Reading an acidic edge: a minibinder against a YcgN family cysteine cluster protein

An aspartate in the middle of a run of acids is the most distinctive residue of this site, and much of the talk comes back to that run. The target was a YcgN family cysteine cluster protein from Pseudidiomarina aestuarii, and the sequence shown may be one domain of it. The binder was an 89-residue minibinder.

Target sequence: MSDAEWESLCDGCGKCCLHKLIDDDDPDETVHYTDVACQLLNTETARCSQYAIRKSLVPDCVVIHRDNVHELTYMPHSCAYRRLAEGRGLAPWHPLRNQGSQRAMIAAGISAVSRVISEQHTNEDLELRIVTWPLYDSE
Starting design: NRRSAEEARRLREEFRRSGNGREELLSVRRRVDENGQPYVEVIYLNRFRRRRTDEEVALIVTYRLRPRRLRFGHVTRVRSPPPPEYRPV

A model of the two together, with the target as the first chain:
Amino acid sequence: MSDAEWESLCDGCGKCCLHKLIDDDDPDETVHYTDVACQLLNTETARCSQYAIRKSLVPDCVVIHRDNVHELTYMPHSCAYRRLAEGRGLAPWHPLRNQGSQRAMIAAGISAVSRVISEQHTNEDLELRIVTWPLYDSE
Amino acid sequence: NRRSAEEARRLREEFRRSGNGREELLSVRRRVDENGQPYVEVIYLNRFRRRRTDEEVALIVTYRLRPRRLRFGHVTRVRSPPPPEYRPV
Repeated sequence: MSDAEWESLCDGCGKCCLHKLIDDDDPDETVHYTDVACQLLNTETARCSQYAIRKSLVPDCVVIHRDNVHELTYMPHSCAYRRLAEGRGLAPWHPLRNQGSQRAMIAAGISAVSRVISEQHTNEDLELRIVTWPLYDSE
Repeated sequence: NRRSAEEARRLREEFRRSGNGREELLSVRRRVDENGQPYVEVIYLNRFRRRRTDEEVALIVTYRLRPRRLRFGHVTRVRSPPPPEYRPV
């Protein structure tokens, strides 16, 4: 698979850029998602505003790579990379299955578009912004 | 009691294995424990359907999240002692 093909698998949902809390005391290492997004995420499009240089601006940014995809326990179930690593195909709402459009993905409730606040615009404790919608994987 | 706790833990494991589980957030609020230490109480309703019997099962899961600001990128690791409480509905 070429690098271009790998990048095209991303559905552009924006969920990977959400701040999340991992519970070390839960035997299941439960992931609590928040609706607080990375400072670089455009909250209206769910696209990283500085994708090419994101590691320079946010050194801790997690890059999904073929070599780390198996460590996707904190990625949402709907993520195309996680689905592929688990032997699941692309979801029916995936842009590649919808002529490049994200409309089906948004309608299915998968996308972060207009559902999040930038970390630059809130100083609330992350725990108080926990939400469950990122966990959904509608097919 | 031990029987209830064991049953609740088994239901949580079954929820995870089901592949059809849904999680609804019931409550998030600041609290103070019996020792005066602050935490955030997070309460979920977990629902899933047993495939063999078609029975819908529900349980309440309660976390006491305590800030431990070990942050790496968009991941923050937290503590929740005591472990989450599971209560069948």

That aspartate is the target's D24. It sits in a loop with D25, D26 and D28, just after a short strand, K20 to D23. Around this edge lie H32, a patch of cysteines (C17, C38, C61), and a second face made of E127, L128, I130 and T132. In the starting design, the binder's helix 1 placed R12 and R16 against D28, strand 4 paired with the target strand through backbone hydrogen bonds, and strands 1 to 3 covered the second face.

Every structure and every effect on binding here was computed by a structure prediction model, not measured. Each candidate was built from the best design so far and replaced it only if it was ranked better.

1. The first candidate carried P67→S/Y86→R, in a loop and in strand 5. It was predicted to impair binding, so the starting design stayed in place. Y86 had only grazed D26 and D28, and R86 held no steady contact, although its positive charge might seem to suit an acidic loop. P67 and its replacement both touched E127 lightly. The pose shifted: L65 gained packing on D23, but Y63 lost its packing there and its hydrogen bond to D26, and R12 lost its bond to T30. The thinner polar contact with the loop may have contributed.

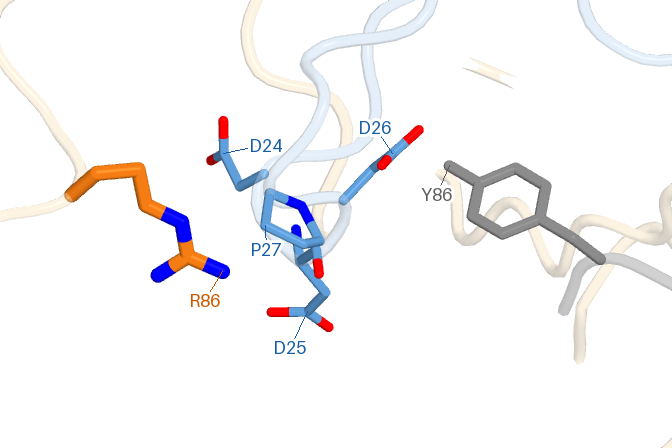
Close-up of Y86→R with the old binder laid onto the new pose, near target residues D24, D25, D26 and P27; the old side chain is gray, the new one orange and the target blue. Each close-up shows one of several predicted models, with close polar atoms joined by dashes; the description keeps to bonds found in a majority of the models.

2. Next came V28→H/G73→Y/T76→P. This candidate was predicted to destabilize the complex severely, and it was dropped. V28, in strand 1, had packed on L128; G73, in a loop, lay lightly against H19, D60 and C61; T76, in strand 4, had paired its backbone with K20 and I22 and packed on L21. The model gave no dependable view of the new contacts. Proline is poorly suited to backbone pairing, so T76→P probably hurt, though the three changes were not separated.

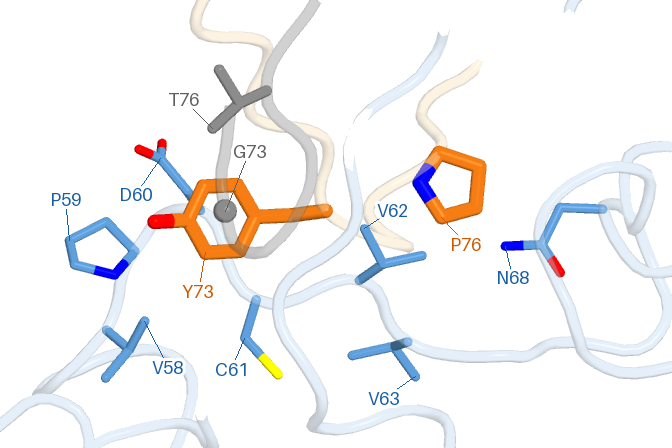
Close-up of G73→Y and T76→P, with the variant laid onto the earlier design's pose, near target residues V58, D60, C61 and N68.

3. The third candidate combined L65→V/V75→N/V78→H. Its predicted affinity decreased greatly, and the starting design was kept. L65, in strand 3, had packed on H32 and E127. In strand 4, V75 had rested on K20, I22 and Y74, while V78 had covered L21 and D23 and paired its backbone with I22 and D24. The replacements could not be placed reliably. Two polar side chains had taken over from greasy ones beside I22 and L21, a likely handicap.

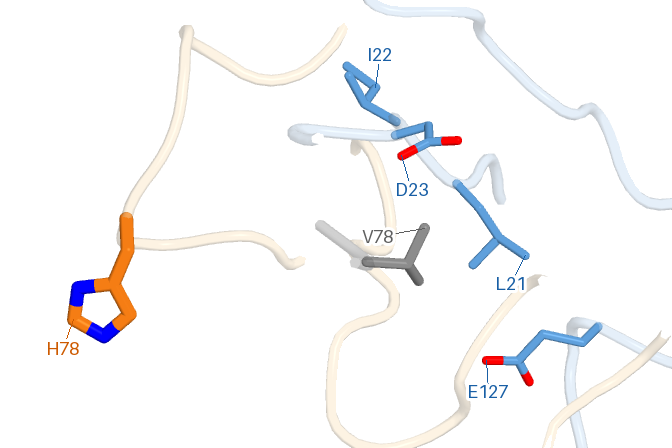
Close-up of V78→H, with the variant laid onto the earlier design's pose, near target residues L21, I22, D23 and E127.

4. Then V40→A/Y44→N/V78→I was tried. Predicted binding was much weaker, and nothing was carried forward. V40, in strand 2, had packed on E127 and L128. Its strand neighbor Y44 had packed on H32 and T132 and hydrogen-bonded to H32. V78 had the strand 4 contacts just described. No trustworthy contacts emerged for the new residues. Asparagine has no aromatic ring to lay against H32, which may explain part of the loss; V78→I, a mild change, cannot be judged in this company.

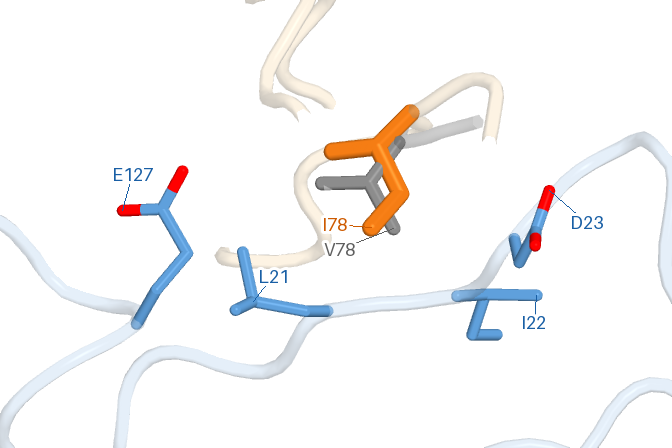
Close-up of V78→I near target residues L21, I22, D23 and E127.

5. L65→N/R69→H followed, one in strand 3 and one in the loop after it. The candidate was expected to be a far weaker binder, and the starting design held its place. L65 had packed on H32 and E127, whereas R69 had only brushed D125. The new interface was too uncertain to read. The likelier problem was N65, a polar side chain where a hydrophobic one had been packing, but the pair was only tested together.

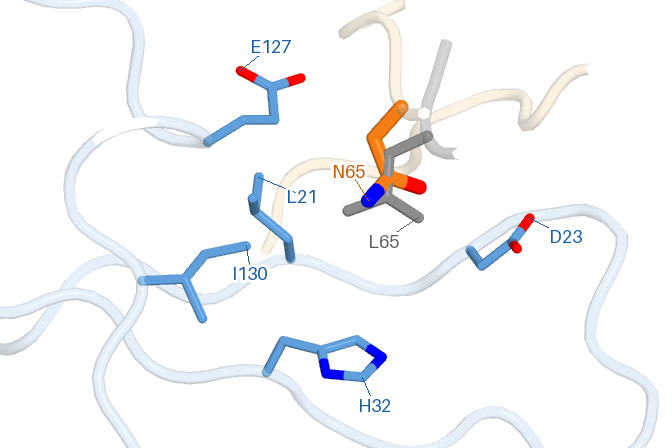
Close-up of L65→N near target residues L21, D23, H32, E127 and I130.

6. The next candidate, R30→M/R77→M, altered two arginines. It was predicted to destabilize the complex by a wide margin, and both arginines were retained. R30, in strand 1, had formed a salt bridge with D125 and packed on L128; R77, in strand 4, had formed one with D24. Where the methionines settled was unclear. Methionine is uncharged, so neither salt bridge could survive, and that presumably mattered.

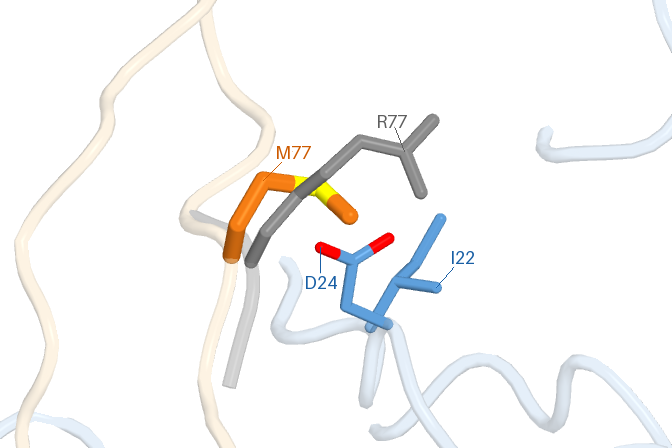
Close-up of R77→M near target residues I22 and D24.

7. Attention moved to the loop before strand 4 with R71→P/H74→Q. Predicted affinity decreased plainly, and the design was left as it was. R71 had hydrogen-bonded to H19. H74 had packed on C17, H19 and C38 while pairing its backbone with K20. The model was unsure of both replacements' contacts. Proline has no polar side chain to replace arginine's hydrogen bond, one plausible cost, though H74→Q may have added its own.

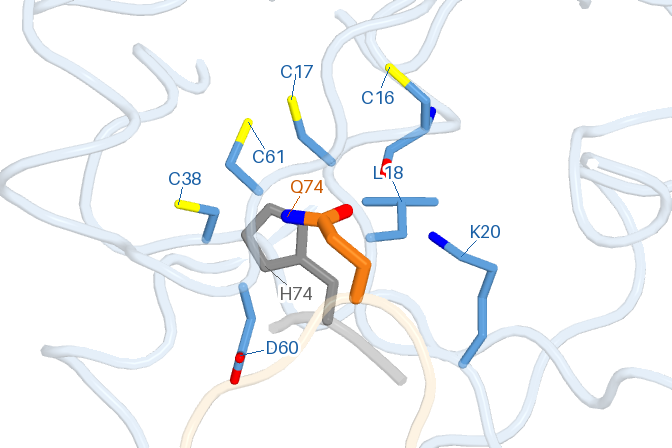
Close-up of H74→Q near target residues C16, C17, K20, C38 and C61.

8. V28→Y/S80→I was the following candidate. It was predicted to impair binding badly, and the earlier residues stayed. V28 had packed on L128. S80, in the loop after strand 4, had hydrogen-bonded to D23, with its backbone bonded to D25. The new contacts were not resolved with confidence. Isoleucine's side chain cannot form a hydrogen bond, so S80's link to D23 was probably forfeited, while the larger Y28 may have brought a problem of its own.

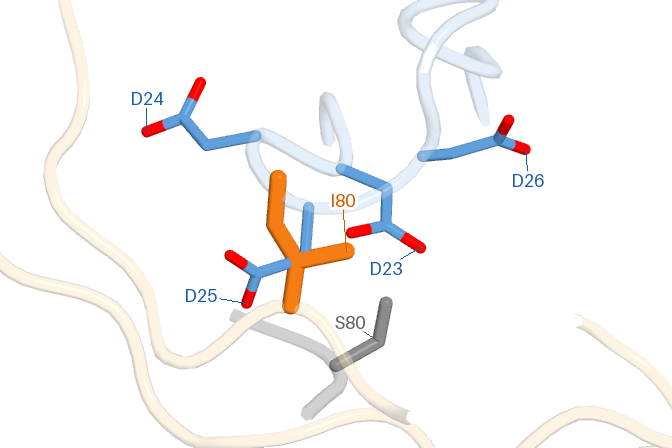
Close-up of S80→I, with the variant laid onto the earlier design's pose, near target residues D23, D24, D25 and D26.

9. R16→L/Y44→K/L65→A came next, spanning helix 1 and strands 2 and 3. The candidate was expected to be a much weaker binder, and it was set aside. R16 had a salt bridge with D28, Y44 held H32 and T132, and L65 packed on H32 and E127. No reliable replacement contacts could be described. Two side chains beside H32 had lost their ring or their bulk, a reasonable suspicion, but the three effects could not be divided.

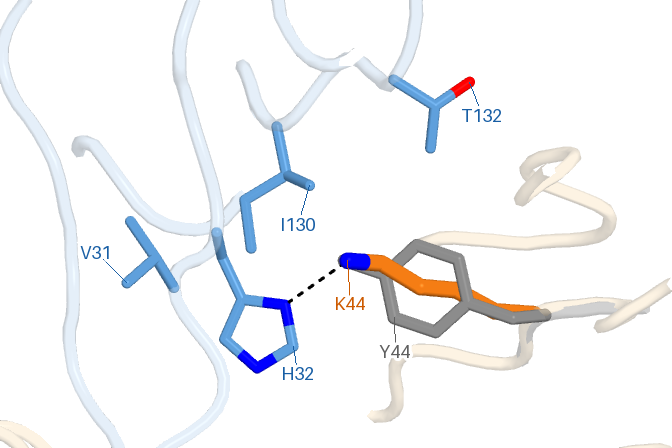
Close-up of Y44→K near target residues V31, H32, I130 and T132.

10. L65→F/T76→S was then put to the model. Predicted affinity increased plainly, and this became the best design so far, with both substitutions carried forward. F65 kept the packing on H32 and E127 and added D23. S76 kept its backbone pairing with K20 and I22 but gave up T76's packing on L21. Elsewhere, R22 and E23 in strand 1 gained packing on Y136, and E23 a hydrogen bond to it; Y63 lost its packing on T30. The larger aromatic side chain at 65 probably helped, though it was not tested apart from S76.

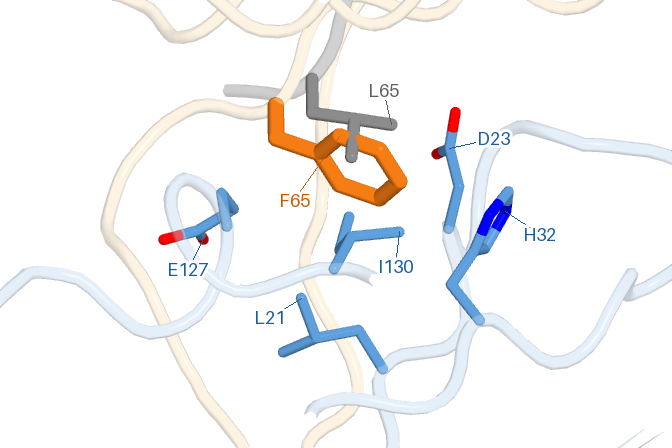
Close-up of L65→F near target residues L21, D23, H32, E127 and I130.

11. On that new background, S76→Y/P83→V was tried. Predicted binding was weaker, so S76 and P83 remained. Y76 kept the backbone pairing and packed on H19, L21 and L126, while V83 lost P83's light touch on D25. F65 also gained L21, and R69 gained E127. Against this, R16 lost its salt bridge with D28, R22 its packing on Y136, and L25 its packing on I130. The contacts alone do not settle why the balance was unfavorable.

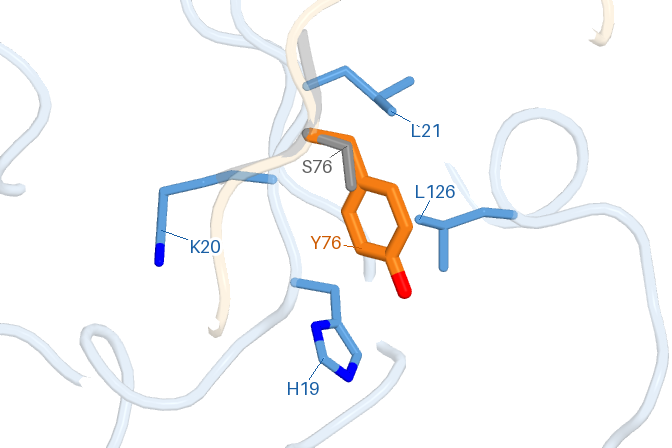
Close-up of S76→Y near target residues H19, K20, L21 and L126.

12. R12→M/F72→L made up the next candidate. It was predicted to destabilize the complex strongly, and neither change was kept. R12, in helix 1, had formed a salt bridge with D28 and a hydrogen bond to T30; F72, in a loop, had only skimmed D60. The variant's contacts were not clear. Losing the positive charge opposite D28 is the more likely cause, given how little F72 had touched.

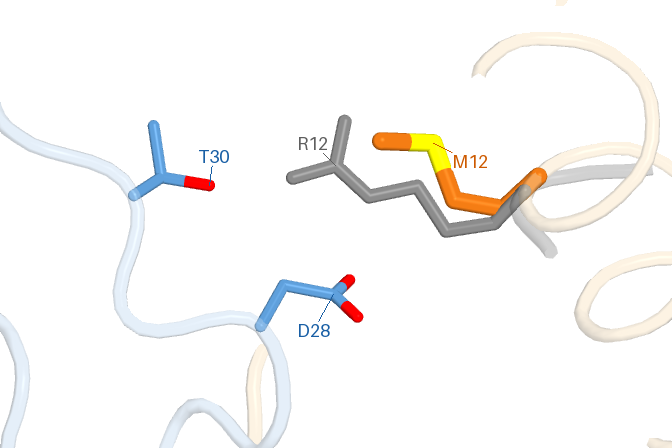
Close-up of R12→M near target residues D28 and T30.

13. Then came Y44→E/Y63→R/P83→A. Predicted affinity fell sharply, and the best design so far was unchanged. Y44 had held H32 and T132. Y63, in strand 3, had packed on D23, D26 and H32 and hydrogen-bonded to D26 and T30. P83 had made slight contact with D25. The model did not settle on a convincing interface. Both tyrosines had lost their aromatic rings beside H32, and even an arginine near the acids was not enough to rescue the candidate.

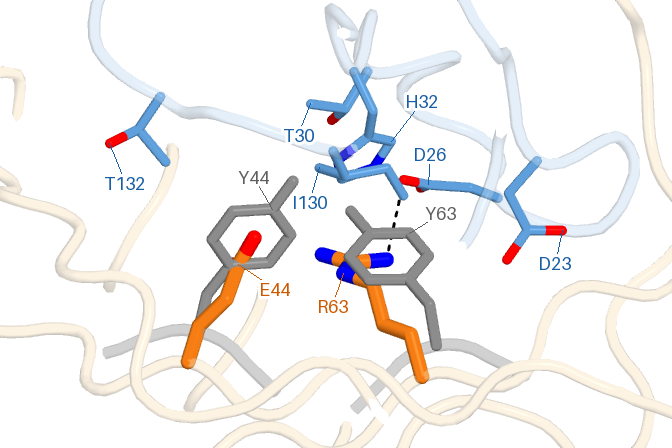
Close-up of Y63→R and Y44→E near target residues D23, D26, T30, H32 and T132.

14. G21→A/V40→L/R71→A was tested next. The candidate was predicted to impair binding heavily, and it went no further. G21, in a loop, had lightly touched Y136; V40 had packed on E127 and L128; R71 had made faint contact with H19 and E119. The replacements had no clear placement. These modest contacts do not account for so large a drop, and no single change can be blamed.

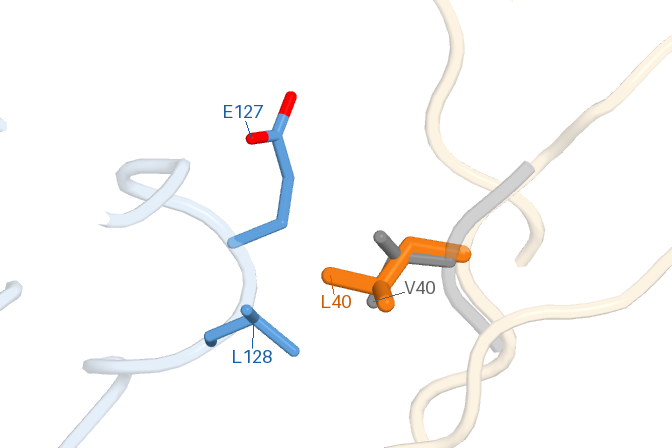
Close-up of V40→L near target residues E127 and L128.

15. R12→H/E23→S/V28→F followed. Predicted binding was far weaker, and the three original residues stayed. F28 still packed on L128, but H12 and S23 held no steady contact, so the links to D28, T30 and Y136 disappeared. The pose shifted too: R16 lost D28 and R22 lost Y136, against one gain, a backbone hydrogen bond from G73 to K20. With both arginines off D28, lost charge pairing is a sensible partial explanation.

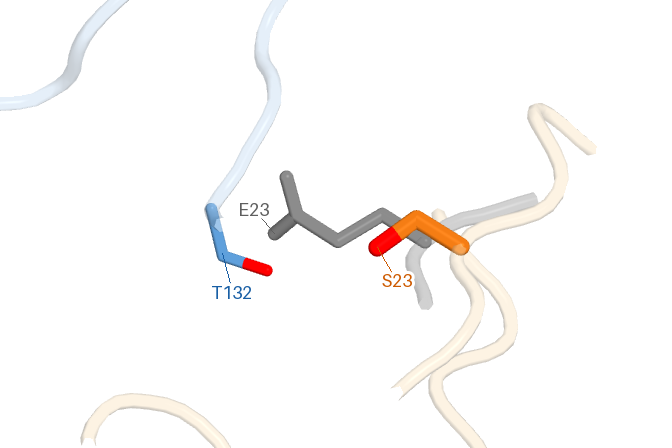
Close-up of E23→S, with the old binder laid onto the new pose, near target residue T132.

16. R22→Q/R79→P was the next candidate. It was expected to be a much weaker binder, and both arginines were kept. R22, in strand 1, had packed on Y136, and R79, in the loop after strand 4, had formed a salt bridge with D25. What replaced those contacts could not be determined. Proline carries no charge to answer D25, which probably counted against it, though R22→Q may share the blame.

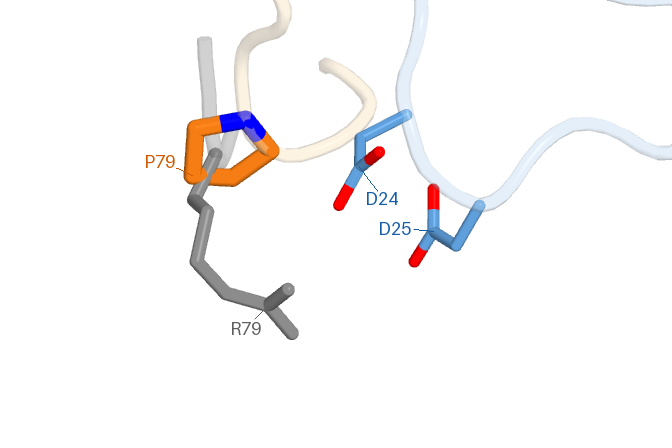
Close-up of R79→P near target residues D24 and D25.

17. The next candidate was R16→L/E23→M/V28→I. It was predicted to stabilize the complex, a plain gain, and all three substitutions were adopted. L16 still packed on D28 without the salt bridge, which R12 retained. M23 packed on T30, and its backbone hydrogen-bonded to Y136. I28 kept L128 and added I130. Y86 gained a hydrogen bond to D28, while R12 lost its bond to T30 and L25 its packing on I130. The slightly larger hydrophobic side chain at 28 may have helped, but the three were not separated.

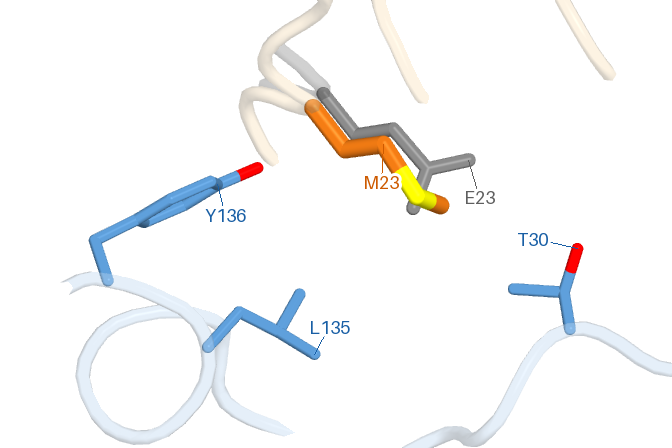
Close-up of E23→M near target residues T30, L135 and Y136.

That last candidate was the overall best. It differed from the starting design by R16→L, E23→M, V28→I, L65→F and T76→S, and was predicted to bind far more strongly.

Final design: NRRSAEEARRLREEFLRSGNGRMELLSIRRRVDENGQPYVEVIYLNRFRRRRTDEEVALIVTYRFRPRRLRFGHVSRVRSPPPPEYRPV

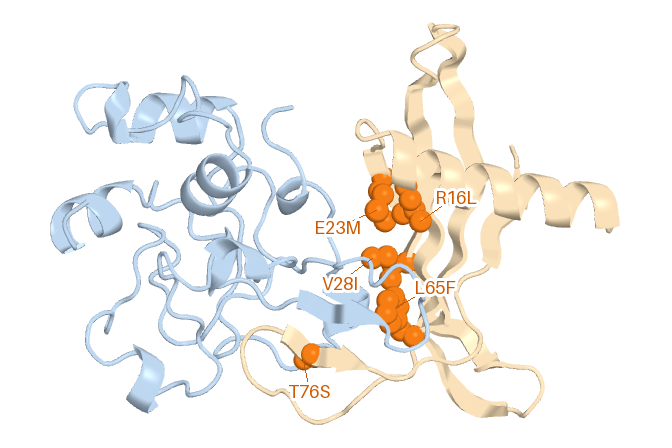
The whole final complex, with the target pale blue, the binder pale orange and the side chains that differ from the start shown as orange spheres.

What does this target want from a binder? The predictions favor positive charge in chosen places along the acidic edge: R12 on D28, R77 on D24 and E29, and, on the other face, R30 on D125. Every candidate that removed one of these did much worse, always alongside other changes. More charge was not automatically better: arginine at 63 or 86 came with losses, and R16 gave way to leucine in the final design. L16 had also appeared in a failed candidate, so its value seems to depend on its partners.

Around H32 they favor aromatic side chains. Y44 and Y63 were best left alone, and at 65 phenylalanine was part of a gain, while valine, asparagine and alanine all appeared in large losses. At 28, isoleucine featured in a gain, whereas histidine, tyrosine and phenylalanine came with large losses; a branched hydrophobic side chain looks the safest choice beside L128 and I130. V40 should probably stay, since both alanine and leucine accompanied failures.

Strand 4 needs its backbone free to pair with K20, I22 and D24. Position 76 suited a small serine, while proline and tyrosine came with losses, and V75 and V78 are best kept. In the flanking loops, the predictions favor keeping R71, H74 and S80. Most of these changes were tested in groups, so the advice about any single position remains tentative until it is tried alone.